The target is the ferritin-like metal-binding protein YciE from Ohtaekwangia.

Target sequence: MKKSILTVQDVFTLLLQEMYFTEDRFRHELASYISQVTSVTLKEEMNRYAESTQYKLLKLERIFNYLFNESSSRKSEVIEKMIAETNTILQVADSGCMKDILMMGCIQNVNAYKTASYRTACLFSVVLELDTVGDLLQQILKWEKQAGDALALLASREFCRLTGEISKQEDNAWKID

Starting minibinder sequence: MLIVRALKRQKGLTSSEKEAAFDILEAYFRSGGDDALLERSVDAEEFSPEVKRELKRRARAAA

Predicted structure:
């Protein structure tokens, strides 16, 4: 963006466009990520997260229909860099268990970014007195928070098991010589 | 995807029809692609036959 942001409405518009890009861009990567992880419970949660992106995109389309009569998208450098880092980490992971651990962290980071962005969008909707749009955004925020809680619970349950599997592989590699 | 925008551009939807389409699609996606739900929901609305067919086709392709 080369020119100054002039109004609160301009900031809100840019944020919504950025979130549309973010949802669409990340959902395209999720299928590849699901194929690279080994934990069944992680795959199941990632599939649920990917499915939720479809109705989040639909609700953003609905919001744009109220505001602009047409949807639009604006590139997020944040999500692009998160995806680039995720791809790099997956390429250097030595084992499926390591990929599982790293993927849990990466998805939680994306979820946190989206949650913060939707929370901010909700605040803009209140300031701009956009009640219908605000209600739609609160629904998306609720879904993203629920996904975050599910991911955190999954991570707390799987982390010790996966790190234990990595330690066994290291011990076996040393014994094999 | 931009299913309702595509229908709006090609077929011309009223505000009421757009709202119905958004409700139907959201319920379909949140159900994990329940095809019977999609069929019942679309057929219950007063869309033209062409809009009904196209909405079902685009919803299934996106799911």
């Amino acid at each position: 963006m080369k020119k100054s942001i002039l109004t609160v409405q301009d900031v809100f518009t840019l944020l919504l466009q950025e979130m549309y890009f973010t949802e669409d861009r990340f959902r395209h990567e999720l299928a590849s990520y699901i194929s690279q992880v080994t934990s069944v419970t992680l795959k199941e949660e990632m599939n649920r997260y990917a499915e939720s992106t479809q109705y989040k995109l639909l609700k953003l389309e609905r919001i744009f229909n109220y505001l602009f009569n047409e949807s639009s998208s604006r590139k997020s450098e944040v999500i692009e860099k998160m995806i680039a880092e995720t791809n790099t980490i997956l390429q250097v992971a030595d084992s499926g268990c390591m990929k599982d651990i790293l993927m849990m962290g990466c998805i939680q980071n994306v979820n946190a970014y989206k949650t913060a962005s939707y929370r901010t969008a909700c605040l803009f909707s209140v300031v701009l007195e956009l009640d219908t749009v605000g209600d739609l955004l609160q629904q998306i925020l609720k879904w993203e928070k629920q996904a975050g809680d599910a991911l955190a619970l999954l991570a707390s349950r799987e982390f010790c098991r996966l790190t234990g599997e990595i330690s066994k592989q290291e011990d076996n590699a040393w014994k094999i010589d | 995807m931009l299913i309702v925008r595509a229908l709006k551009r090609q077929k011309g939807l009223t505000s009421s029809e757009k709202e119905a389409a958004f409700d139907i699609l959201e319920a379909y996606f949140r159900s994990g692609g329940d095809d019977a739900l999609l069929e019942r929901s679309v057929d219950a609305e007063e869309f033209s036959p062409e809009v009904k067919r196209e909405l079902k086709r685009r919803a299934r392709a996106a799911a």

All structures and outcomes here are computed rather than measured, with each effect judged at a predicted binding interface.

Is R5S+E26D an upgrade over the starting binder?

Prediction: No, it's a downgrade. In the binder's first helix, S5 still hydrogen-bonds to target E61 and S71. In its second helix, D26 keeps the salt bridge to target K59 but gives up the packing of E26 against target W143. The shorter acid may lack the reach to do both jobs, although either mutation could be responsible. The starting binder remains the parent, the best design so far and the one that receives new mutations.

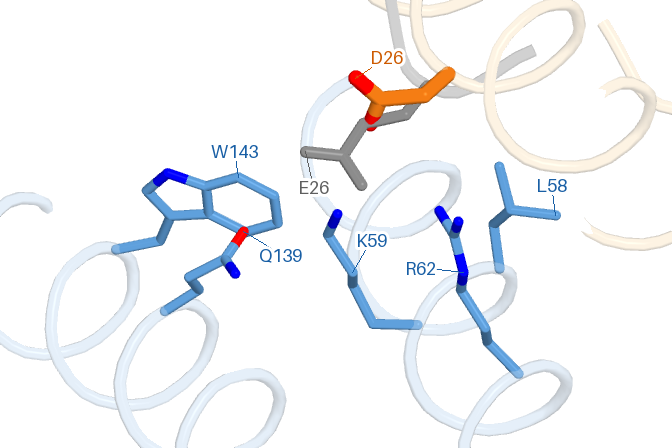
Binder mutation E26D near target K59 and W143, with the old side chain gray, the new one orange and target residues blue. These views use one predicted model apiece and draw its polar contacts as dashes; the description keeps to bonds found in a majority of the models.

Say we engineer E26R+R30A into the binder. Gain, loss, or no real change in binding?

Prediction: A large loss, and the binder can no longer be placed reliably on the target. R26 puts a positive charge where glutamate pairs with target K59, while A30 removes the long side chain that lies against target Y55 and W143. Repulsion and lost packing are plausible causes, inferred from the parent's contacts.

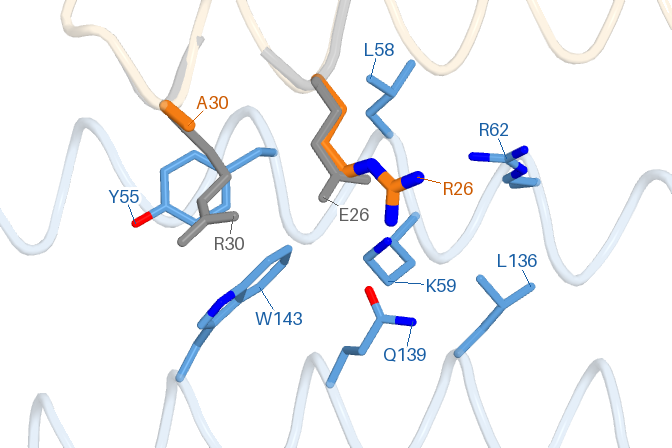
Binder mutations E26R+R30A, laid onto the parent's pose, near target Y55, K59 and W143.

Is the L2F+R5M design an improvement over the parent for binding the target?

Prediction: Yes, an improvement. In the binder's opening loop, F2 keeps leucine's contacts with target Y20 and E61 and also reaches S71. Binder M5 retains the backbone hydrogen bond to target E61 and trades arginine's bond to the S71 backbone for packing along target E61, N65, N69, E70 and S71. A broad ring and a flexible nonpolar chain may cover this surface better, since even polar residues offer carbon atoms to pack against. Both mutations carry forward in the new parent.

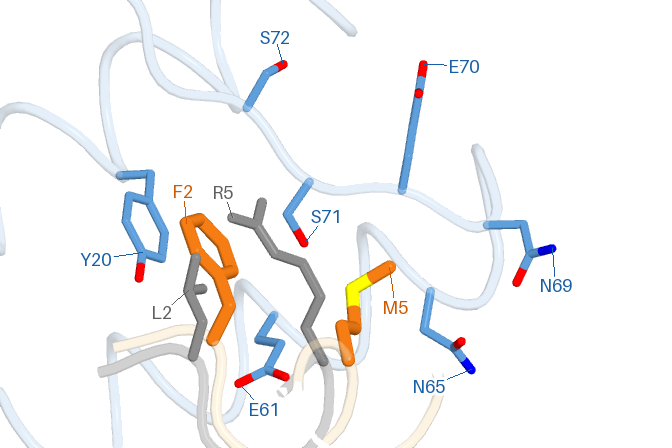
Binder mutations L2F+R5M beside target Y20, E61, N65 and the loop from N69 to S72.

Is the K11F+K18V design worth pursuing?

Prediction: Yes, it is expected to bind far better. Binder position 11, in the first helix, has no lasting target contact as either residue. In the second helix, K18 hydrogen-bonds to target N65, whereas V18 only grazes it, and binder K8 now bonds to N65. This small exchange does not readily explain so large a gain, and neither mutation can be credited alone. This design becomes the parent.

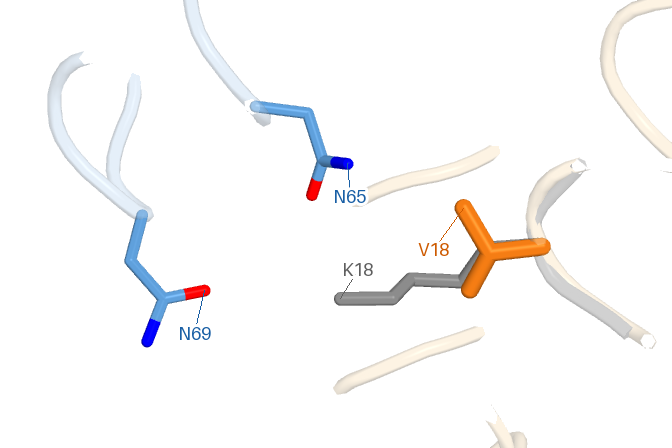
Binder mutation K18V near target N65 and N69.

Does M5T+E26F improve, impair, or maintain binding?

Prediction: It likely impairs binding severely. Binder T5 hydrogen-bonds to target E61 and S71 but lacks methionine's packing against N65 and N69. Binder F26 rests against target Y55, K59 and W143, yet a neutral ring cannot replace the salt bridge to K59. Binder E19 also loses its bond to target Y66, and binder R30 its contact with W143. The new contacts apparently fail to compensate, and the parent stays.

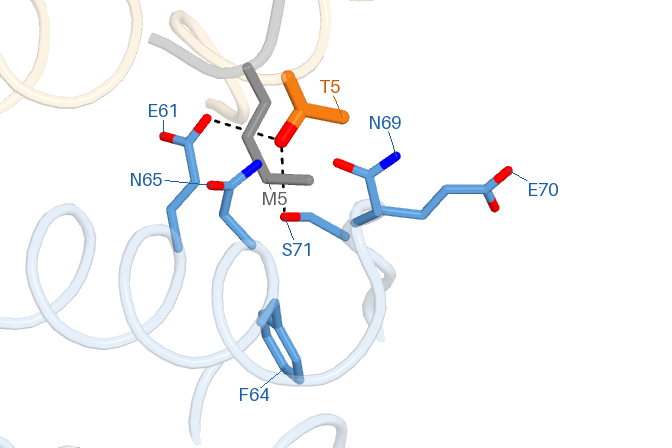
Binder mutation M5T among target E61, N65, N69, E70 and S71.

Would F2Y+E26N be a gain or a loss for binding to the target?

Prediction: A heavy loss, with no dependable model of the complex. Binder Y2 adds a hydroxyl to the ring that sits against target Y20, E61 and S71. Binder N26 is shorter than glutamate and uncharged, so it cannot form the salt bridge to target K59. That is a reasonable suspect, though the tyrosine may contribute.

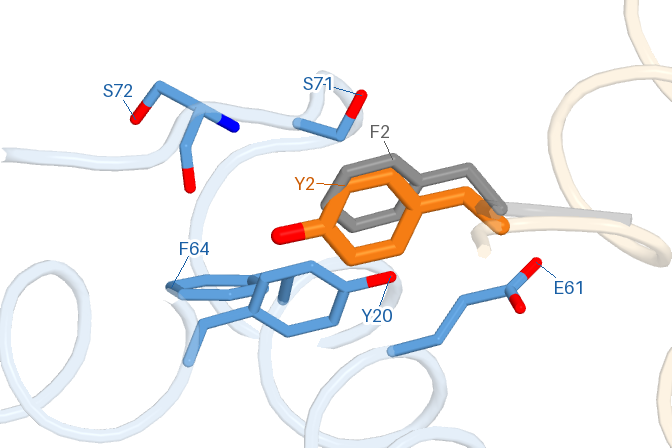
Binder mutation F2Y, overlaid on the parent's pose, near target Y20, E61 and S71.

Is K8T+F29L an upgrade over the parent for binding?

Prediction: No, it's a downgrade. Binder K8 reaches from the first helix to hydrogen-bond with target N65 and N69, while the short T8 makes no consistent contact. In the second helix, L29 touches the same target residues as F29, namely Q54, Y55 and L58. The lost hydrogen bonds are the visible difference, but leucine may also fill its patch less well.

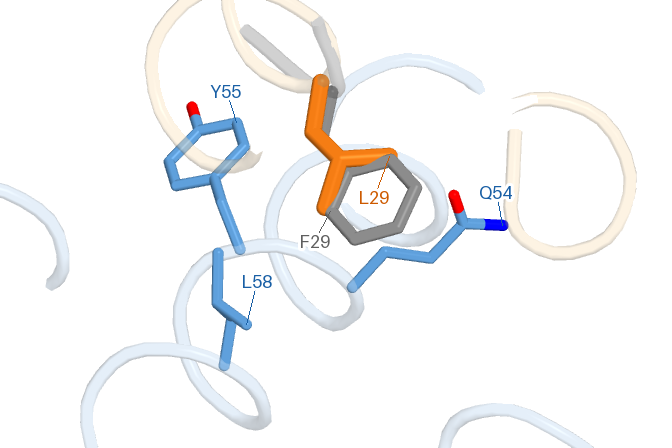
Binder mutation F29L against target Q54, Y55 and L58.

Say we introduce F22H+E26T. Does binding gain, lose, or stay about the same?

Prediction: It loses a great deal, and the binder's placement becomes uncertain. In the parent, F22 extends from the second helix across target L58, E61, R62 and N65. Histidine is smaller and more polar, so it probably suits that surface less well. One helical turn away, binder T26 has no charge to offer target K59.

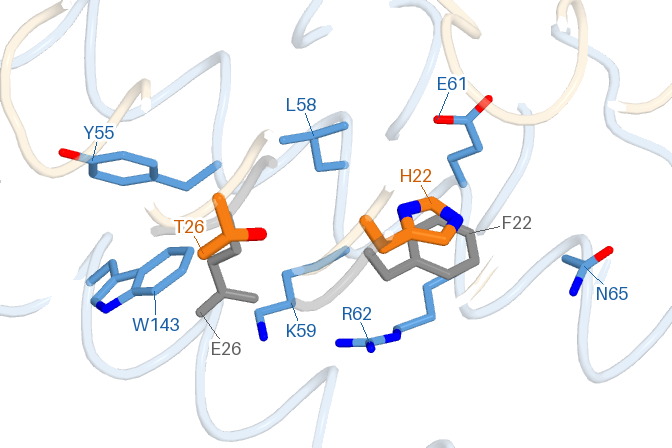
Binder mutations F22H+E26T with target L58, K59, R62 and W143.

Is the F29S+A62V design an improvement over the parent for binding?

Prediction: No, it's a long step backward. Binder S29 keeps contact with target Y55 but not Q54 or L58. In the binder's fourth helix, the backbone hydrogen bond from A62 to target Q54 gives way to a glancing touch from V62. Despite some new packing elsewhere, binder F22 loses target L58, and binder E26 and R30 lose target W143, suggesting that the disturbance spreads along the second helix.

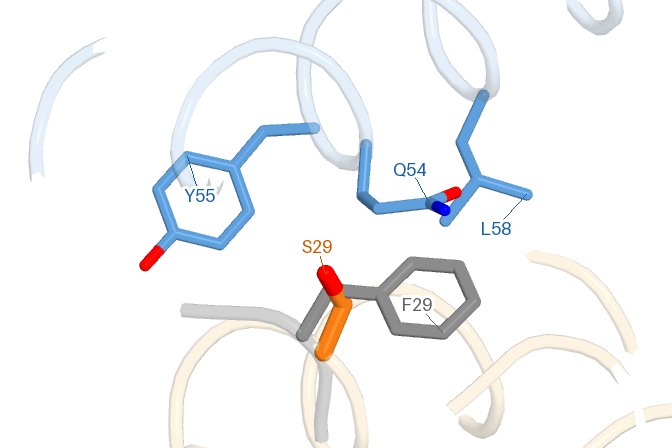
Binder mutation F29S beside target Q54, Y55 and L58.

Is the M1F+E26F design worth pursuing?

Prediction: No, it is expected to bind far worse, and no trustworthy bound arrangement emerges. Binder M1, at the tip of the opening loop, only brushes target Y20, so it has little contact to lose. Binder F26 again removes the charge that pairs with target K59. That seems the likelier cause, although this design does not isolate it.

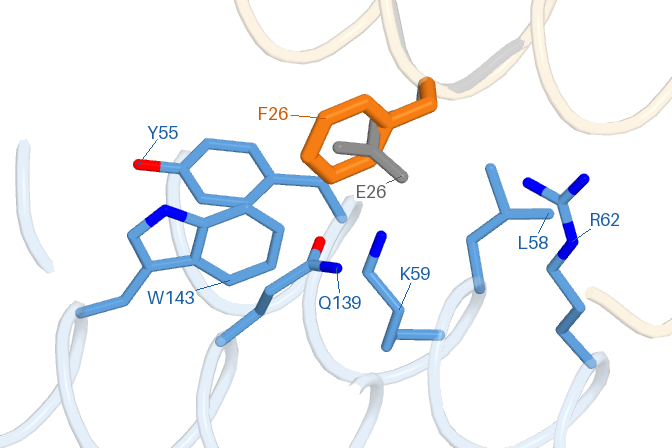
Binder mutation E26F, laid onto the parent's pose, near target Y55, K59 and W143.

Would you expect E26Q+A62D to improve, impair, or maintain binding?

Prediction: It likely impairs binding greatly, leaving the binder's position unresolved. Binder Q26 has nearly the shape of glutamate without its charge, which hints that size alone is not enough beside target K59 and W143. However, binder D62 also brings a charge to where alanine's backbone bonds with target Q54, and may carry its own cost.

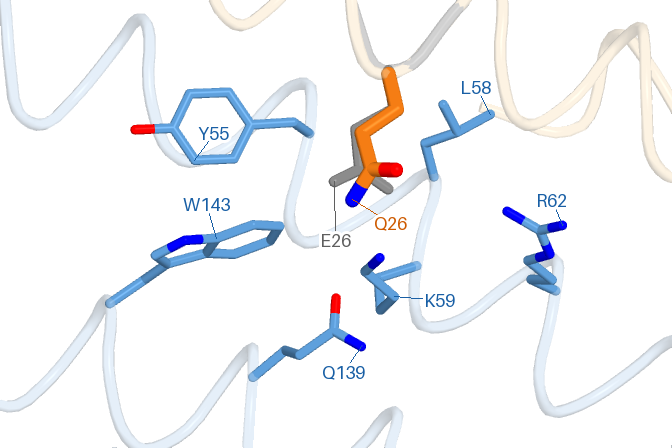
Binder mutation E26Q, superimposed on the parent's pose, near target K59 and W143.

Would L25D+F29Q be a gain or a loss for binding?

Prediction: A large loss, without a reliable bound structure. In the parent's second helix, L25 and F29 both lie against target L58, and F29 also covers target Q54 and Y55. Aspartate and glutamine are costly to pull out of water and bury beside a leucine, so the pair probably dismantles this hydrophobic patch.

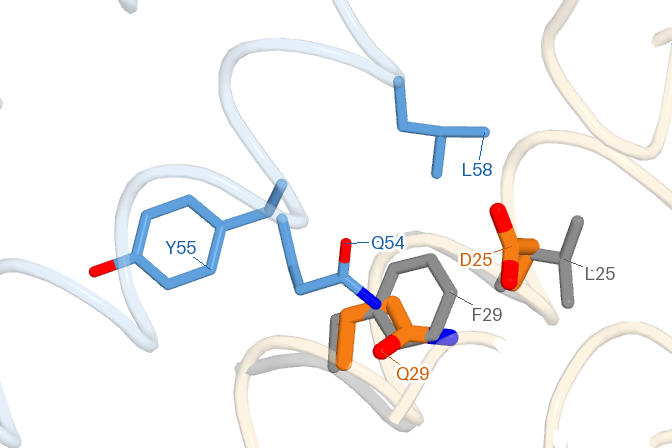
Binder mutations L25D+F29Q, laid onto the parent's pose, beside target Q54, Y55 and L58.

Is V4H+V18S an upgrade over the parent for binding?

Prediction: No, it's a steep downgrade, and where the binder sits is unclear. Binder V4, in the first helix, bonds to target E61 through its backbone, and binder V18 only skims target N65, so the contacts leave the result unexplained. A bulky histidine might disturb the start of the helix, or the more polar pair might weaken the binder's own packing.

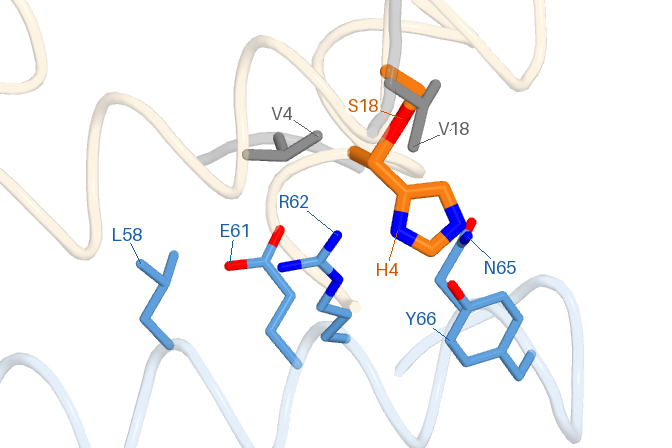
Binder mutations V4H+V18S, overlaid on the parent's pose, near target E61, R62 and N65.

Say we build D23A+F29W into the binder. Gain, loss, or no real change in binding?

Prediction: A large loss. Binder D23, in the second helix, forms a salt bridge with target R62, whereas A23 has no persistent contact. Binder W29 still meets target Q54 and L58 but loses Y55, and binder E19 loses its hydrogen bond to target Y66. Both the missing charge and a poorly fitting larger ring could contribute.

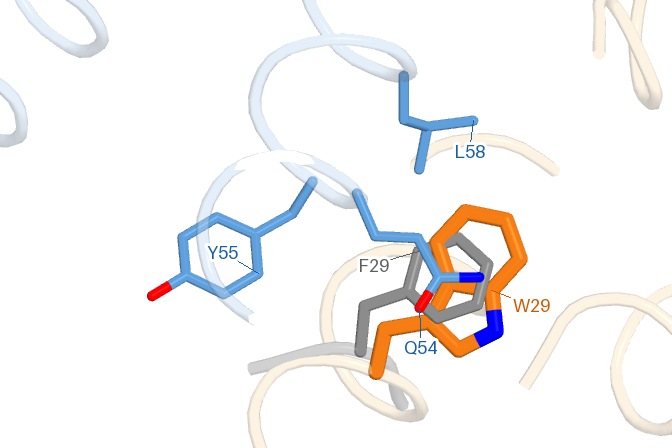
Binder mutation F29W near target Q54, Y55 and L58.

Is the F2Y+F22L design an improvement over the parent for binding the target?

Prediction: No, it's a major step backward. Binder Y2 gains contacts, packing against target F64 and S72 and making backbone-mediated hydrogen bonds with Y20 and S72. Binder L22, however, keeps target E61 and R62 while losing L58 and N65. Among other shifts, binder M5, E19 and E26 lose contacts with target N69, Y66 and W143, respectively. Extra contacts at the loop apparently cannot make up for those lost along the helices.

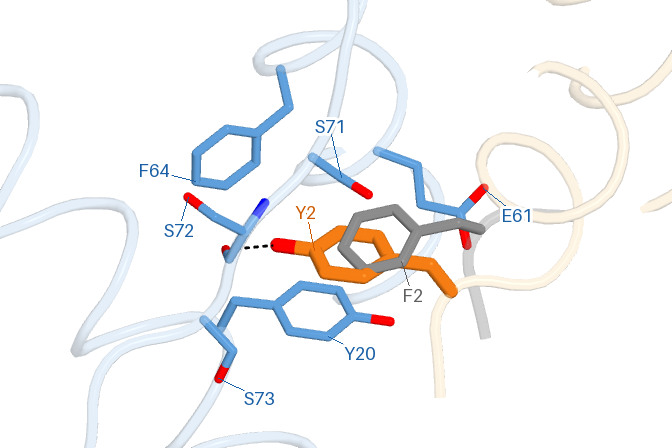
Binder mutation F2Y among target Y20, E61, F64, S71 and S72.

Is the F2N+F22W design worth pursuing?

Prediction: No, it is expected to bind worse. Binder N2 loses target Y20 and makes only faint contact with E61 and S71. Binder W22 lies against target L58, R62 and N65 but no longer E61. The backbone hydrogen bonds from binder I3, V4 and M5 to target E61 also disappear, suggesting that one or both mutations displace the start of the first helix.

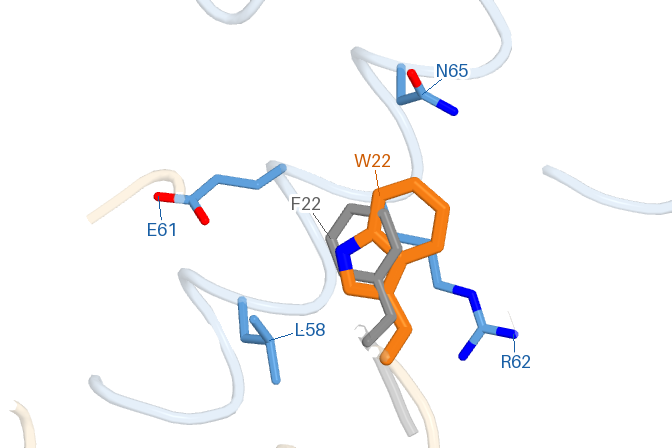
Binder mutation F22W beside target L58, E61, R62 and N65.

Does E26A+R30Y improve, impair, or maintain binding?

Prediction: It likely impairs binding sharply, and the complex cannot be modelled with confidence. Binder A26 has no charge for target K59 and little reach toward W143. Binder Y30 could in principle stack with target Y55 or W143, where arginine rests in the parent, but nothing suggests that it compensates.

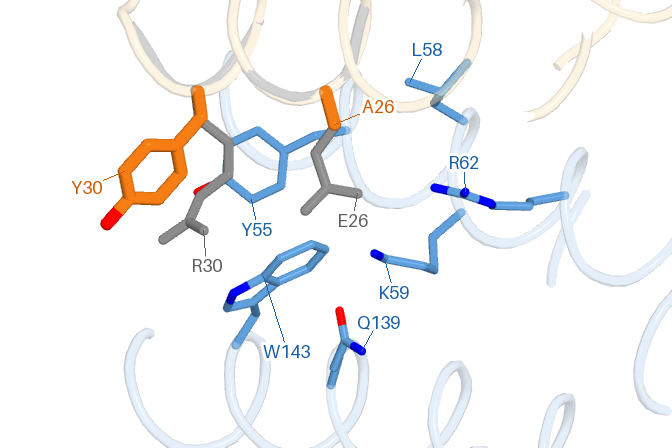
Binder mutations E26A+R30Y, laid onto the parent's pose, near target Y55, K59 and W143.

The best design overall carries L2F+R5M+K11F+K18V. It is predicted to bind far better than the starting binder, and its interface is modelled with confidence.

Final sequence: MFIVMALKRQFGLTSSEVEAAFDILEAYFRSGGDDALLERSVDAEEFSPEVKRELKRRARAAA

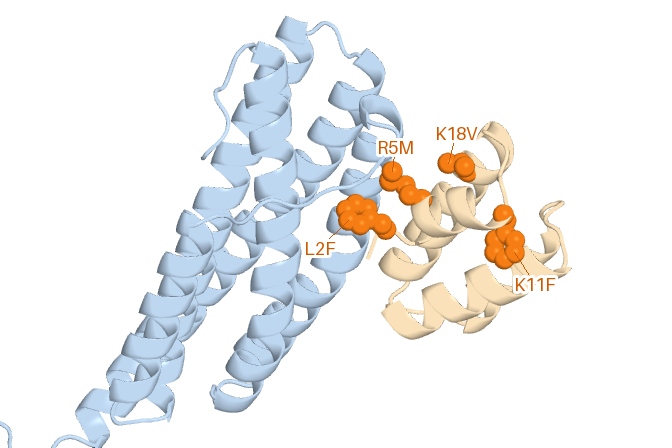
The whole final complex, with the target pale blue, the binder pale orange and side chains that differ from the start as orange spheres.

The predictions favor a binder whose second helix offers a hydrophobic face bordered by acids. Binder F22, L25 and F29 gather around target L58, and binder R30 lies against target Y55 and W143. Designs with smaller, larger or more polar residues in place of either phenylalanine all fare worse. Binder E19 and D23 pair with target R62, while binder E26 pairs with K59 and reaches W143. Every design that replaces E26 falls behind, least severely when the charge is kept. Because mutations always come in pairs, these preferences for single positions remain inferences.

Near the binder's N-terminus, the predictions favor nonpolar packing from F2 and M5, a backbone at positions 3 to 5 placed to hydrogen-bond with target E61, and a long donor such as K8 for target N65 and N69. They also favor binder F11 and V18 together, for reasons the contacts leave open. They argue against removing the acids, making the hydrophobic face polar, resizing its rings, or accepting new contacts at the loop at the expense of those along the second helix.